# Redesigning a minibinder for a Clostridioides difficile SH3 domain-containing protein

Our target was an SH3 domain-containing protein from Clostridioides difficile.

Target sequence: MEKKNYIGNIRTNGLSLELRNDRTLESKIITTIPDGFKVEVCYNVGKWARVNIDKNEKRYSGYVYNQYIEEYLGL

Starting binder: LNELLRRLQTYLLITMQIATPVIAALKAAKAAGGSGSKKEEKELEKTLKILERIIEQLDEEIDEVRRRMRQ

Co-folded model of the target and the binder:
Amino acid sequence: MEKKNYIGNIRTNGLSLELRNDRTLESKIITTIPDGFKVEVCYNVGKWARVNIDKNEKRYSGYVYNQYIEEYLGL
Amino acid sequence: LNELLRRLQTYLLITMQIATPVIAALKAAKAAGGSGSKKEEKELEKTLKILERIIEQLDEEIDEVRRRMRQ
């Protein structure tokens, strides 16, 4: 059985979350992700997750601090 | 506990957002050079260390709250 990316939502209590080009606070901010946005999680490394998002009809890829992702688990 | 977790996560995110311009200012100070910028560089490094310590402490508190919520 292949491991697939999973879907979650950004949960930041109204704040935007920075999408960065590497797994550090020193790296460039690619864009920001609004609270509640859907993200596709590819993998986690330490406190960071590699994600894909769709925003304003563009697709972005980068890293976010992974504790702000709430995984869809279904009902 | 859920409200506490959300409050701590908000504090952590704000702290990381504060650290971002401090990192940028430190990089600018190092690029400028000179004796005046060395004092500023030292003060910015001190500020960044404090912010990094706060981030570490918040991460630990969040981990502890999450452990308690799993019970």

Every structure and outcome here is a computed prediction about the interface, and none was measured in a laboratory.

## 1. Ala19 to Gly

We began with Ala19 to Gly, and predicted binding deteriorated against the starting binder, which remained our working design. Ala19, in the binder's first helix, had only grazed target Leu25. With glycine that touch went, as did binder Ile23's packing on Leu25. Glycine's flexibility may have unsettled the helix.

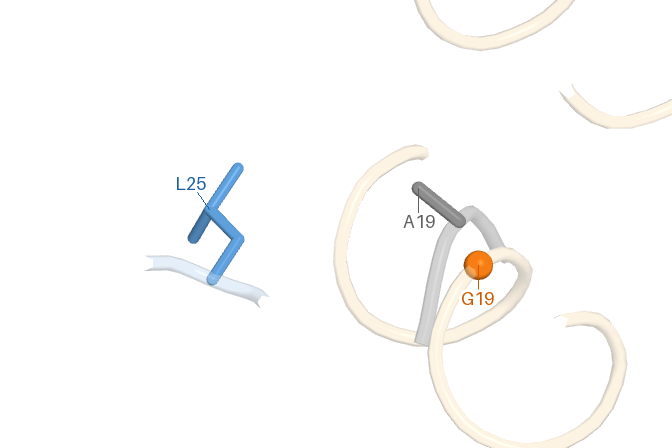
Ala19 to Gly beside target Leu25, with the old side chain gray, the new one orange and the target blue. Here and below, any dashes link polar atoms that lie close in one sampled model; some don't hold up in repeat predictions, and the text doesn't count them.

## 2. Gln9 to His, Leu13 to Phe, Ile62 to Val

For predicted binding, Gln9 to His, Leu13 to Phe and Ile62 to Val were together detrimental. Histidine lost the hydrogen bond to target Gln67's side chain. Leucine had nestled among target Thr12, Leu15, Leu17 and Tyr68, but phenylalanine packed only against Leu15 and Tyr68, perhaps fitting the hollow poorly. Valine still reached Gln67.

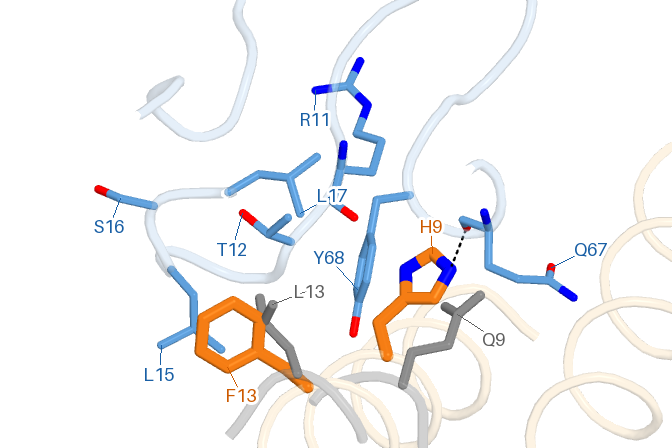
Leu13 to Phe and Gln9 to His, with target Thr12, Leu15, Leu17, Gln67 and Tyr68.

## 3. Leu12 to Asp

Given Leu12 to Asp, the design was expected to fall far short of the working design in binding. Leucine had rested against target Tyr65; with aspartate, no reliable complex emerged. A short, charged side chain was probably a poor partner for that aromatic ring.

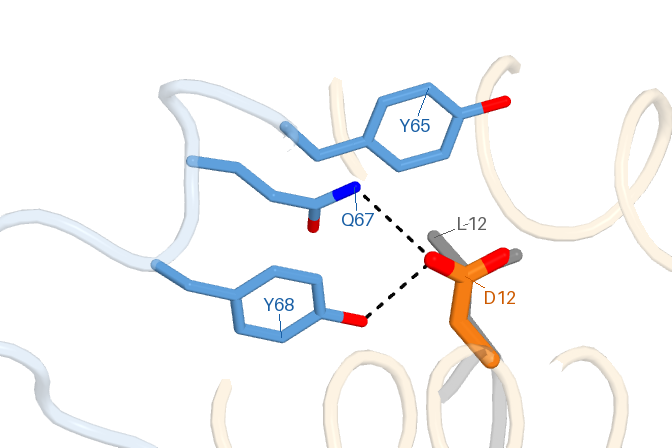
Leu12 to Asp near target Tyr65, Gln67 and Tyr68.

## 4. Met16 to Pro

After Met16 to Pro, the modelled interface was plausibly much less stable. Methionine had spanned target Leu25, Tyr65 and Tyr68, and now the binder could not be placed with confidence. Remember that proline lacks a backbone amide hydrogen, so it likely disrupted the helix as well as the packing.

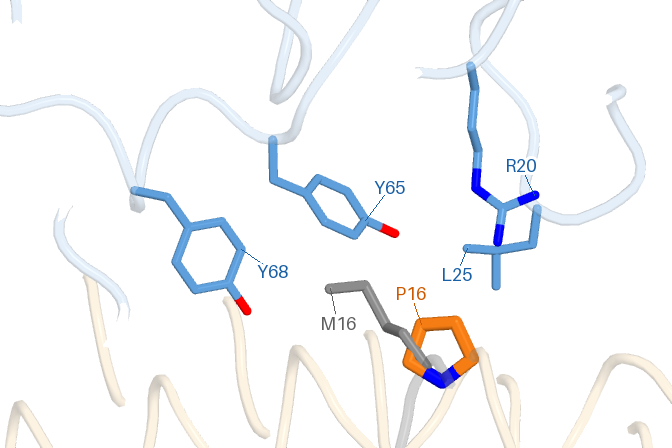
Met16 to Pro amid target Arg20, Leu25, Tyr65 and Tyr68.

## 5. Gln17 to Arg, Thr20 to Asp, Ile55 to Met

Next came Gln17 to Arg, Thr20 to Asp and Ile55 to Met, and the predicted grip loosened greatly. Yet Arg17 formed a salt bridge with target Glu18, Asp20 formed one with target Arg20, and Met55 settled against target Leu25. The catch may have been that Asp20, unlike threonine, also put negative charge beside Glu18.

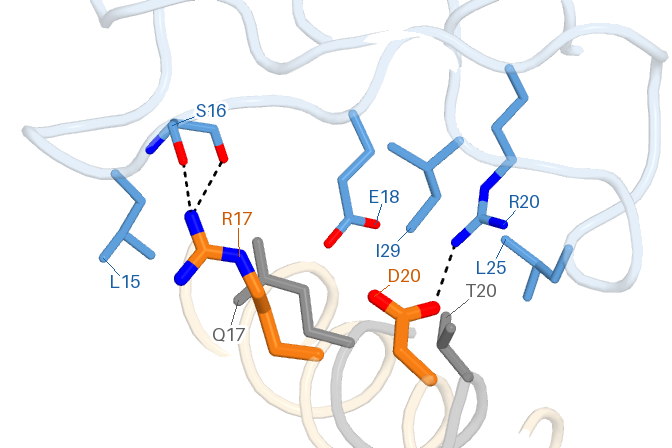
Gln17 to Arg and Thr20 to Asp, with target Ser16, Glu18 and Arg20.

## 6. Leu13 to Val

With Leu13 to Val alone, predicted binding declined. Valine kept target Thr12, Leu15 and Tyr68 but no longer reached Leu17, while binder Gln9 slipped off Tyr68. This nonpolar hollow seemed to want leucine's extra length.

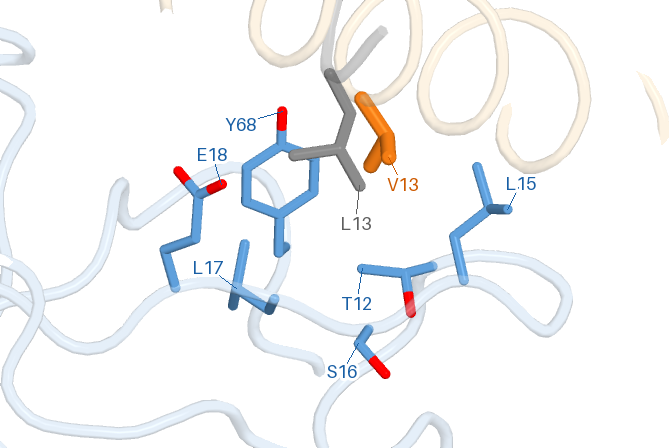
Leu13 to Val among target Thr12, Leu15, Leu17 and Tyr68.

## 7. Met16 to Val

As far as computed binding went, Met16 to Val was detrimental. Valine held on to target Leu25 but lost Tyr65 and Tyr68, and binder Leu12 also left Tyr65. Apparently it took a long, flexible side chain to span this patch.

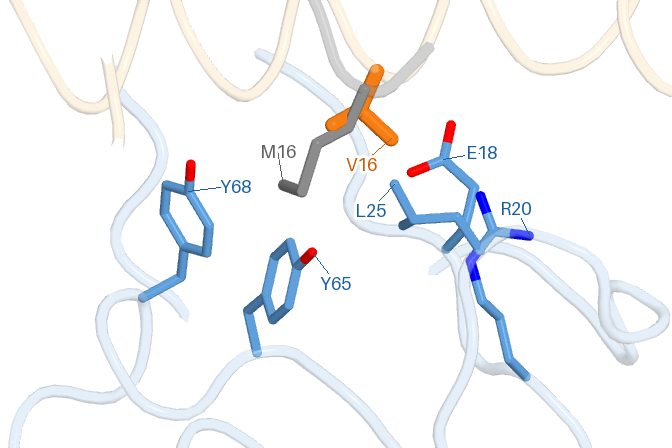
Met16 to Val with target Leu25, Tyr65 and Tyr68.

## 8. Leu13 to Asn, Thr20 to Ala, Asp59 to Ala

With Leu13 to Asn, Thr20 to Ala and Asp59 to Ala, we had a design expected to bind far less well than the working design. No dependable binding arrangement appeared. Position 13 had turned polar, while the alanines removed groups that had hydrogen-bonded to target Arg20, Tyr65 and Gln67. Any of these could have mattered.

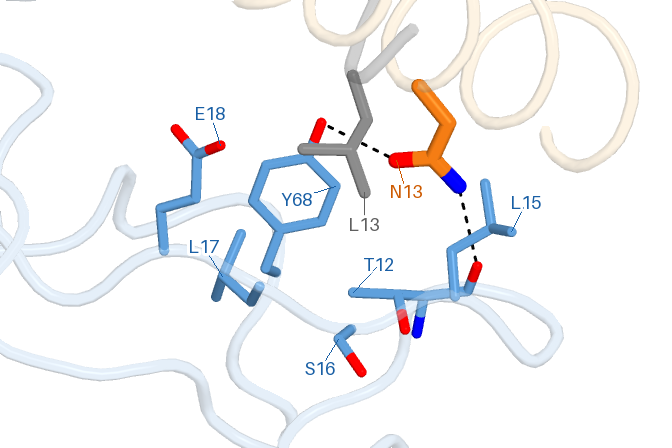
Leu13 to Asn among target Thr12, Leu15, Leu17 and Tyr68.

## 9. Arg6 to Tyr, Gln9 to Asp, Thr10 to Ala

Arg6 to Tyr, Gln9 to Asp and Thr10 to Ala left the predicted interface plausibly far less stable, its geometry uncertain. Arg6 had sat near the like-charged target Arg11, and Thr10 had only brushed the target. Gln9 had engaged target Gln67 and Tyr68, so shortening and charging it was the natural suspect, though unproven.

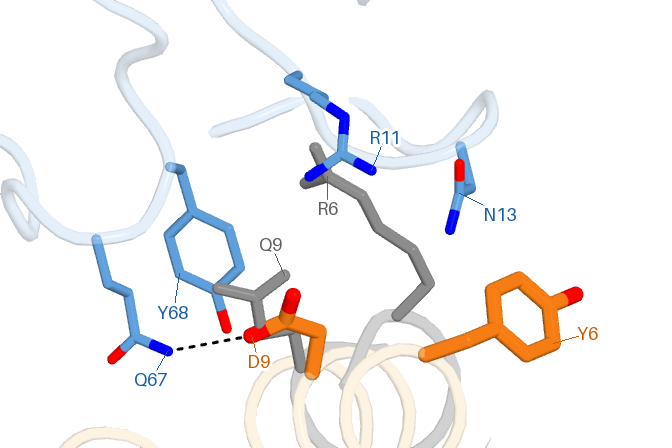
Gln9 to Asp and Arg6 to Tyr, with target Arg11, Asn13, Gln67 and Tyr68.

## 10. Glu52 to Arg

We then had Glu52 to Arg, in the second helix, and the predicted grip tightened. Glutamate had made no lasting contact, whereas arginine formed a salt bridge with target Glu26. That charge pairing apparently outweighed binder Asp59 losing touch with target Tyr65. This became the working design.

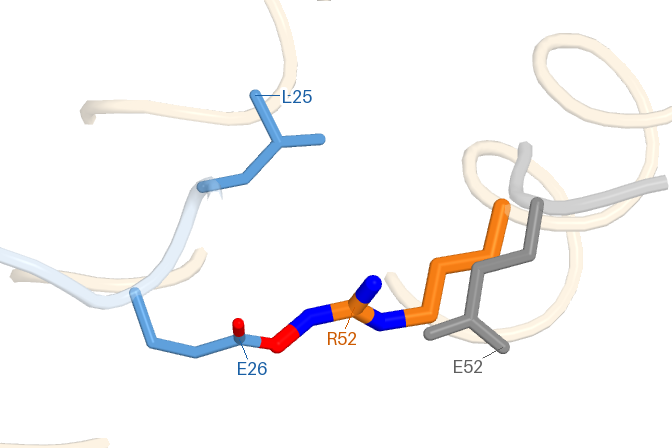
Glu52 to Arg beside target Leu25 and Glu26.

## 11. Ile14 to Leu, Gln17 to Ala, Ile23 to Val

Under Ile14 to Leu, Gln17 to Ala and Ile23 to Val, predicted binding deteriorated sharply. Leu14 still lay against target Leu15. But alanine gave up the hydrogen bonds to target Ser16's backbone and Glu18, and valine lost target Leu25. Contacts gained elsewhere seemingly could not repay those losses.

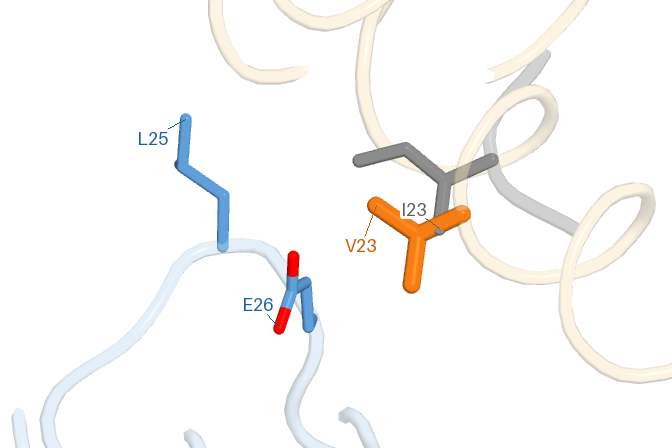
Ile23 to Val beside target Leu25 and Glu26.

## 12. Gln9 to Tyr

Gln9 to Tyr was strongly detrimental to modelled binding. Tyrosine packed against target Gln67 and Leu73, but surrendered the hydrogen bond to Gln67 and the packing on Tyr68. The site seemed to prefer a slender amide to a bulky ring.

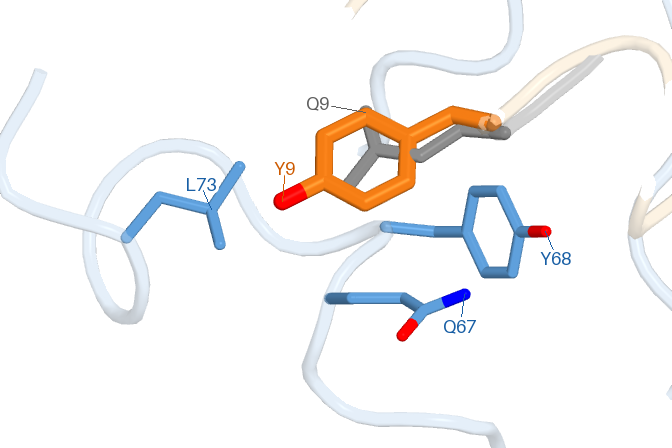
Gln9 to Tyr with target Gln67, Tyr68 and Leu73.

## 13. Glu3 to His, Gln17 to Lys, Lys27 to Arg

Given Glu3 to His, Gln17 to Lys and Lys27 to Arg, the binder was expected to surpass the working design. Lys17 kept the bond to target Ser16's backbone, added one to its side chain, and formed a salt bridge with target Glu18. Arg27 preserved the bond to target Glu26's backbone, and His3 stayed clear. Lysine looked the likeliest contributor, although arginine had made similar bonds in design 5, with different companions. All three substitutions were carried forward.

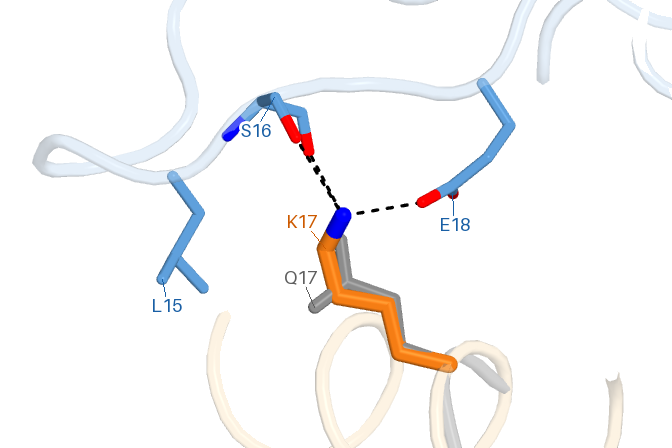
Gln17 to Lys with target Leu15, Ser16 and Glu18.

## 14. Ile18 to Ala, Pro21 to Arg, Ile54 to Thr

After Ile18 to Ala, Pro21 to Arg and Ile54 to Thr, the computed interface was plausibly more stable. None of these positions held a steady target contact before or after, so the cause was presumably indirect. Removing proline may have regularized the first helix, and binder Asp59 regained target Tyr65. We kept all three in the working design.

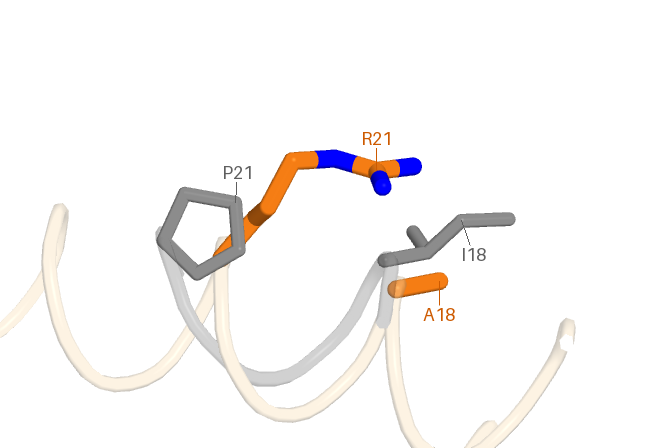
Ile18 to Ala and Pro21 to Arg, with no target residue near enough to draw.

## 15. Leu12 to Ile, Ala19 to Met, Asp59 to Ala

The binder was altered by Leu12 to Ile, Ala19 to Met and Asp59 to Ala, and its predicted grip slackened greatly. Ile12 lost target Tyr65, and Ala59 forfeited both the hydrogen bond to Tyr65 and the salt bridge with target Lys47. Met19 reached target Leu25, but binder Ile23 left it. Abandoning Tyr65 from both helices was probably costly.

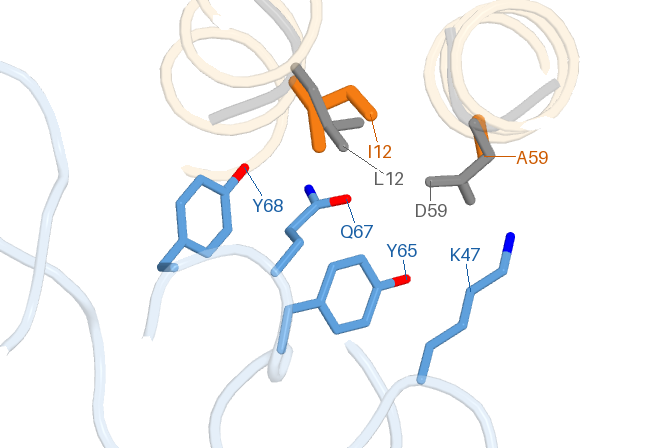
Asp59 to Ala and Leu12 to Ile, with target Lys47, Tyr65, Gln67 and Tyr68.

## 16. Thr10 to Ser, Thr20 to Ser, Arg27 to Lys

With Thr10 to Ser, Thr20 to Ser and Arg27 to Lys, predicted binding worsened. The hydrogen bonds to target Arg20 and to target Glu26's backbone survived, but lysine lacked arginine's packing on Glu26. Beyond that, the contacts explained little.

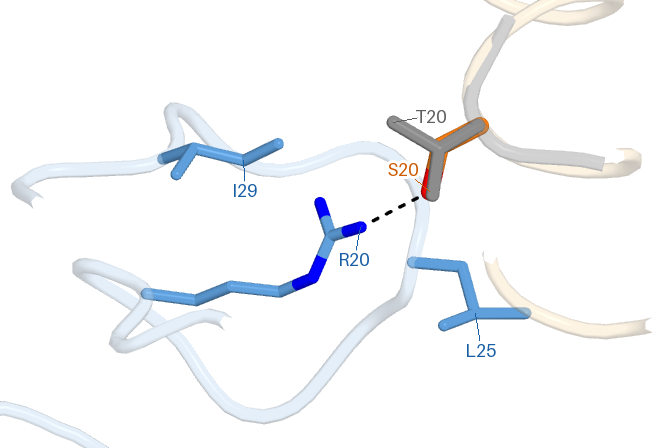
Thr20 to Ser near target Arg20, Leu25 and Ile29.

## 17. Arg6 to Glu, Lys17 to Glu, Ile23 to Ala

For expected binding, Arg6 to Glu, Lys17 to Glu and Ile23 to Ala were severely detrimental. Glu6 removed the like-charge pairing with target Arg11. However, Glu17 lost the bonds to target Ser16 and faced Glu18 with the same charge, a likely repulsion. Ala23 also let go of target Leu25.

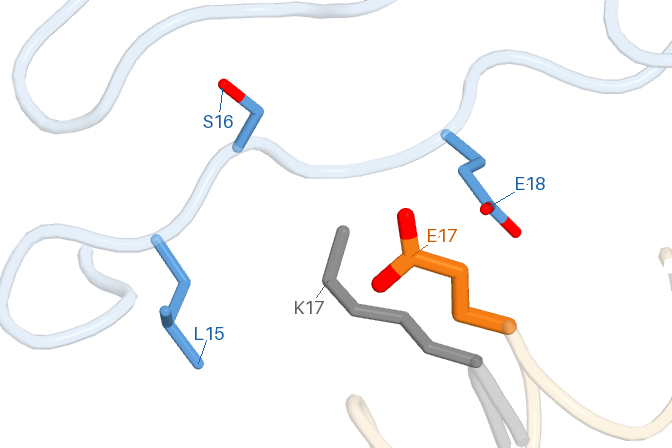
Lys17 to Glu with target Leu15, Ser16 and Glu18.

## 18. Leu13 to Met, Ala19 to Gln, Arg27 to Met

Given Leu13 to Met, Ala19 to Gln and Arg27 to Met, the design was predicted to bind far more weakly than the working design. Met13 kept leucine's packing partners but lost its backbone hydrogen bond to target Tyr68. Gln19 merely skimmed target Leu25, and Met27 released target Glu26. The lost polar contacts may have been responsible.

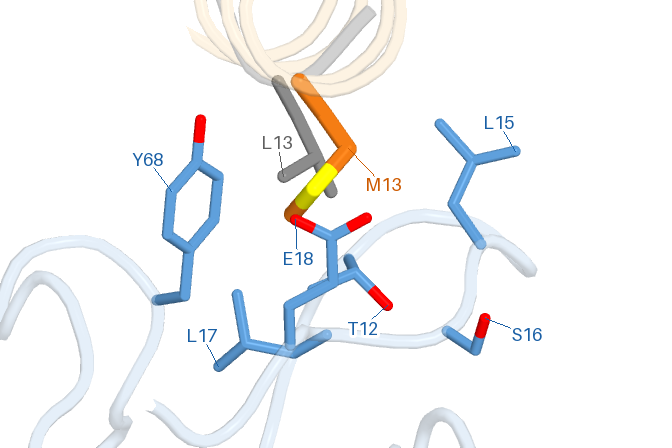
Leu13 to Met among target Thr12, Leu15, Leu17 and Tyr68.

## 19. Leu12 to Lys, Thr20 to Ser, Asp63 to Ser

After Leu12 to Lys, Thr20 to Ser and Asp63 to Ser, the modelled interface was plausibly much less stable. Lys12 left target Tyr65 for Gln67, and Ser63 lost the salt bridge with target Lys47, while Ser20 kept its bond to target Arg20. Binder Asp59's hold weakened too, suggesting a wider loosening around Tyr65 and Lys47.

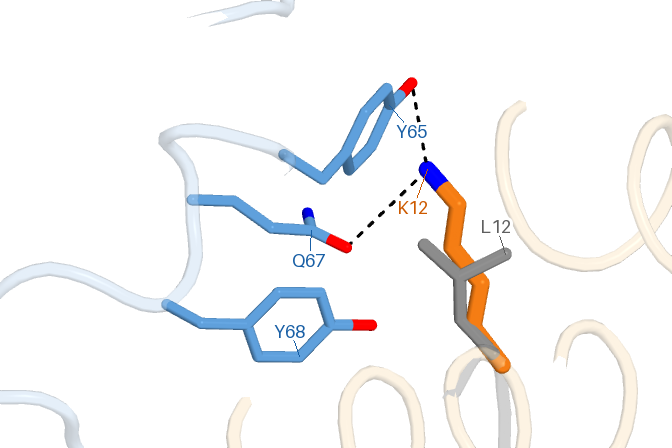
Leu12 to Lys near target Tyr65, Gln67 and Tyr68.

## What this target wanted

The best was design 14, confidently modelled and predicted to bind far better than the start. It carried the substitutions from designs 10, 13 and 14.

Its sequence: LNHLLRRLQTYLLITMKAATRVIAALRAAKAAGGSGSKKEEKELEKTLKILRRTIEQLDEEIDEVRRRMRQ

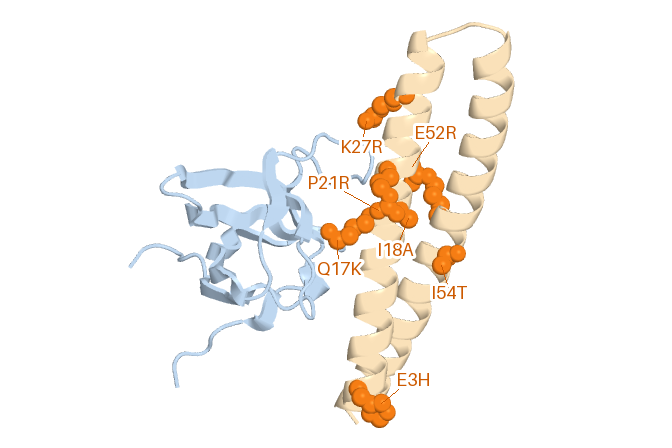
The whole final complex, target pale blue and binder pale orange, with side chains changed from the start as orange spheres.

So, what did the predictions favor? At the center, they favored nonpolar side chains of the right shape: binder Leu12 on target Tyr65, Leu13 reaching target Leu17, and Met16 spanning target Leu25 and both tyrosines. Binder Gln9 supplied an amide for target Gln67, and Ile23 covered Leu25.

Around that center, they favored complementary charges: binder Lys17 for target Glu18, Arg52 and Arg27 by target Glu26, and Asp59 and Asp63 for target Lys47, with neutral Thr20 bonding to target Arg20. Of these, only Arg52 was tested alone.

They disfavored shortening the central side chains, putting charge at binder position 12 or a ring at position 9, placing acids beside target Glu18, and introducing glycine or proline into the first helix.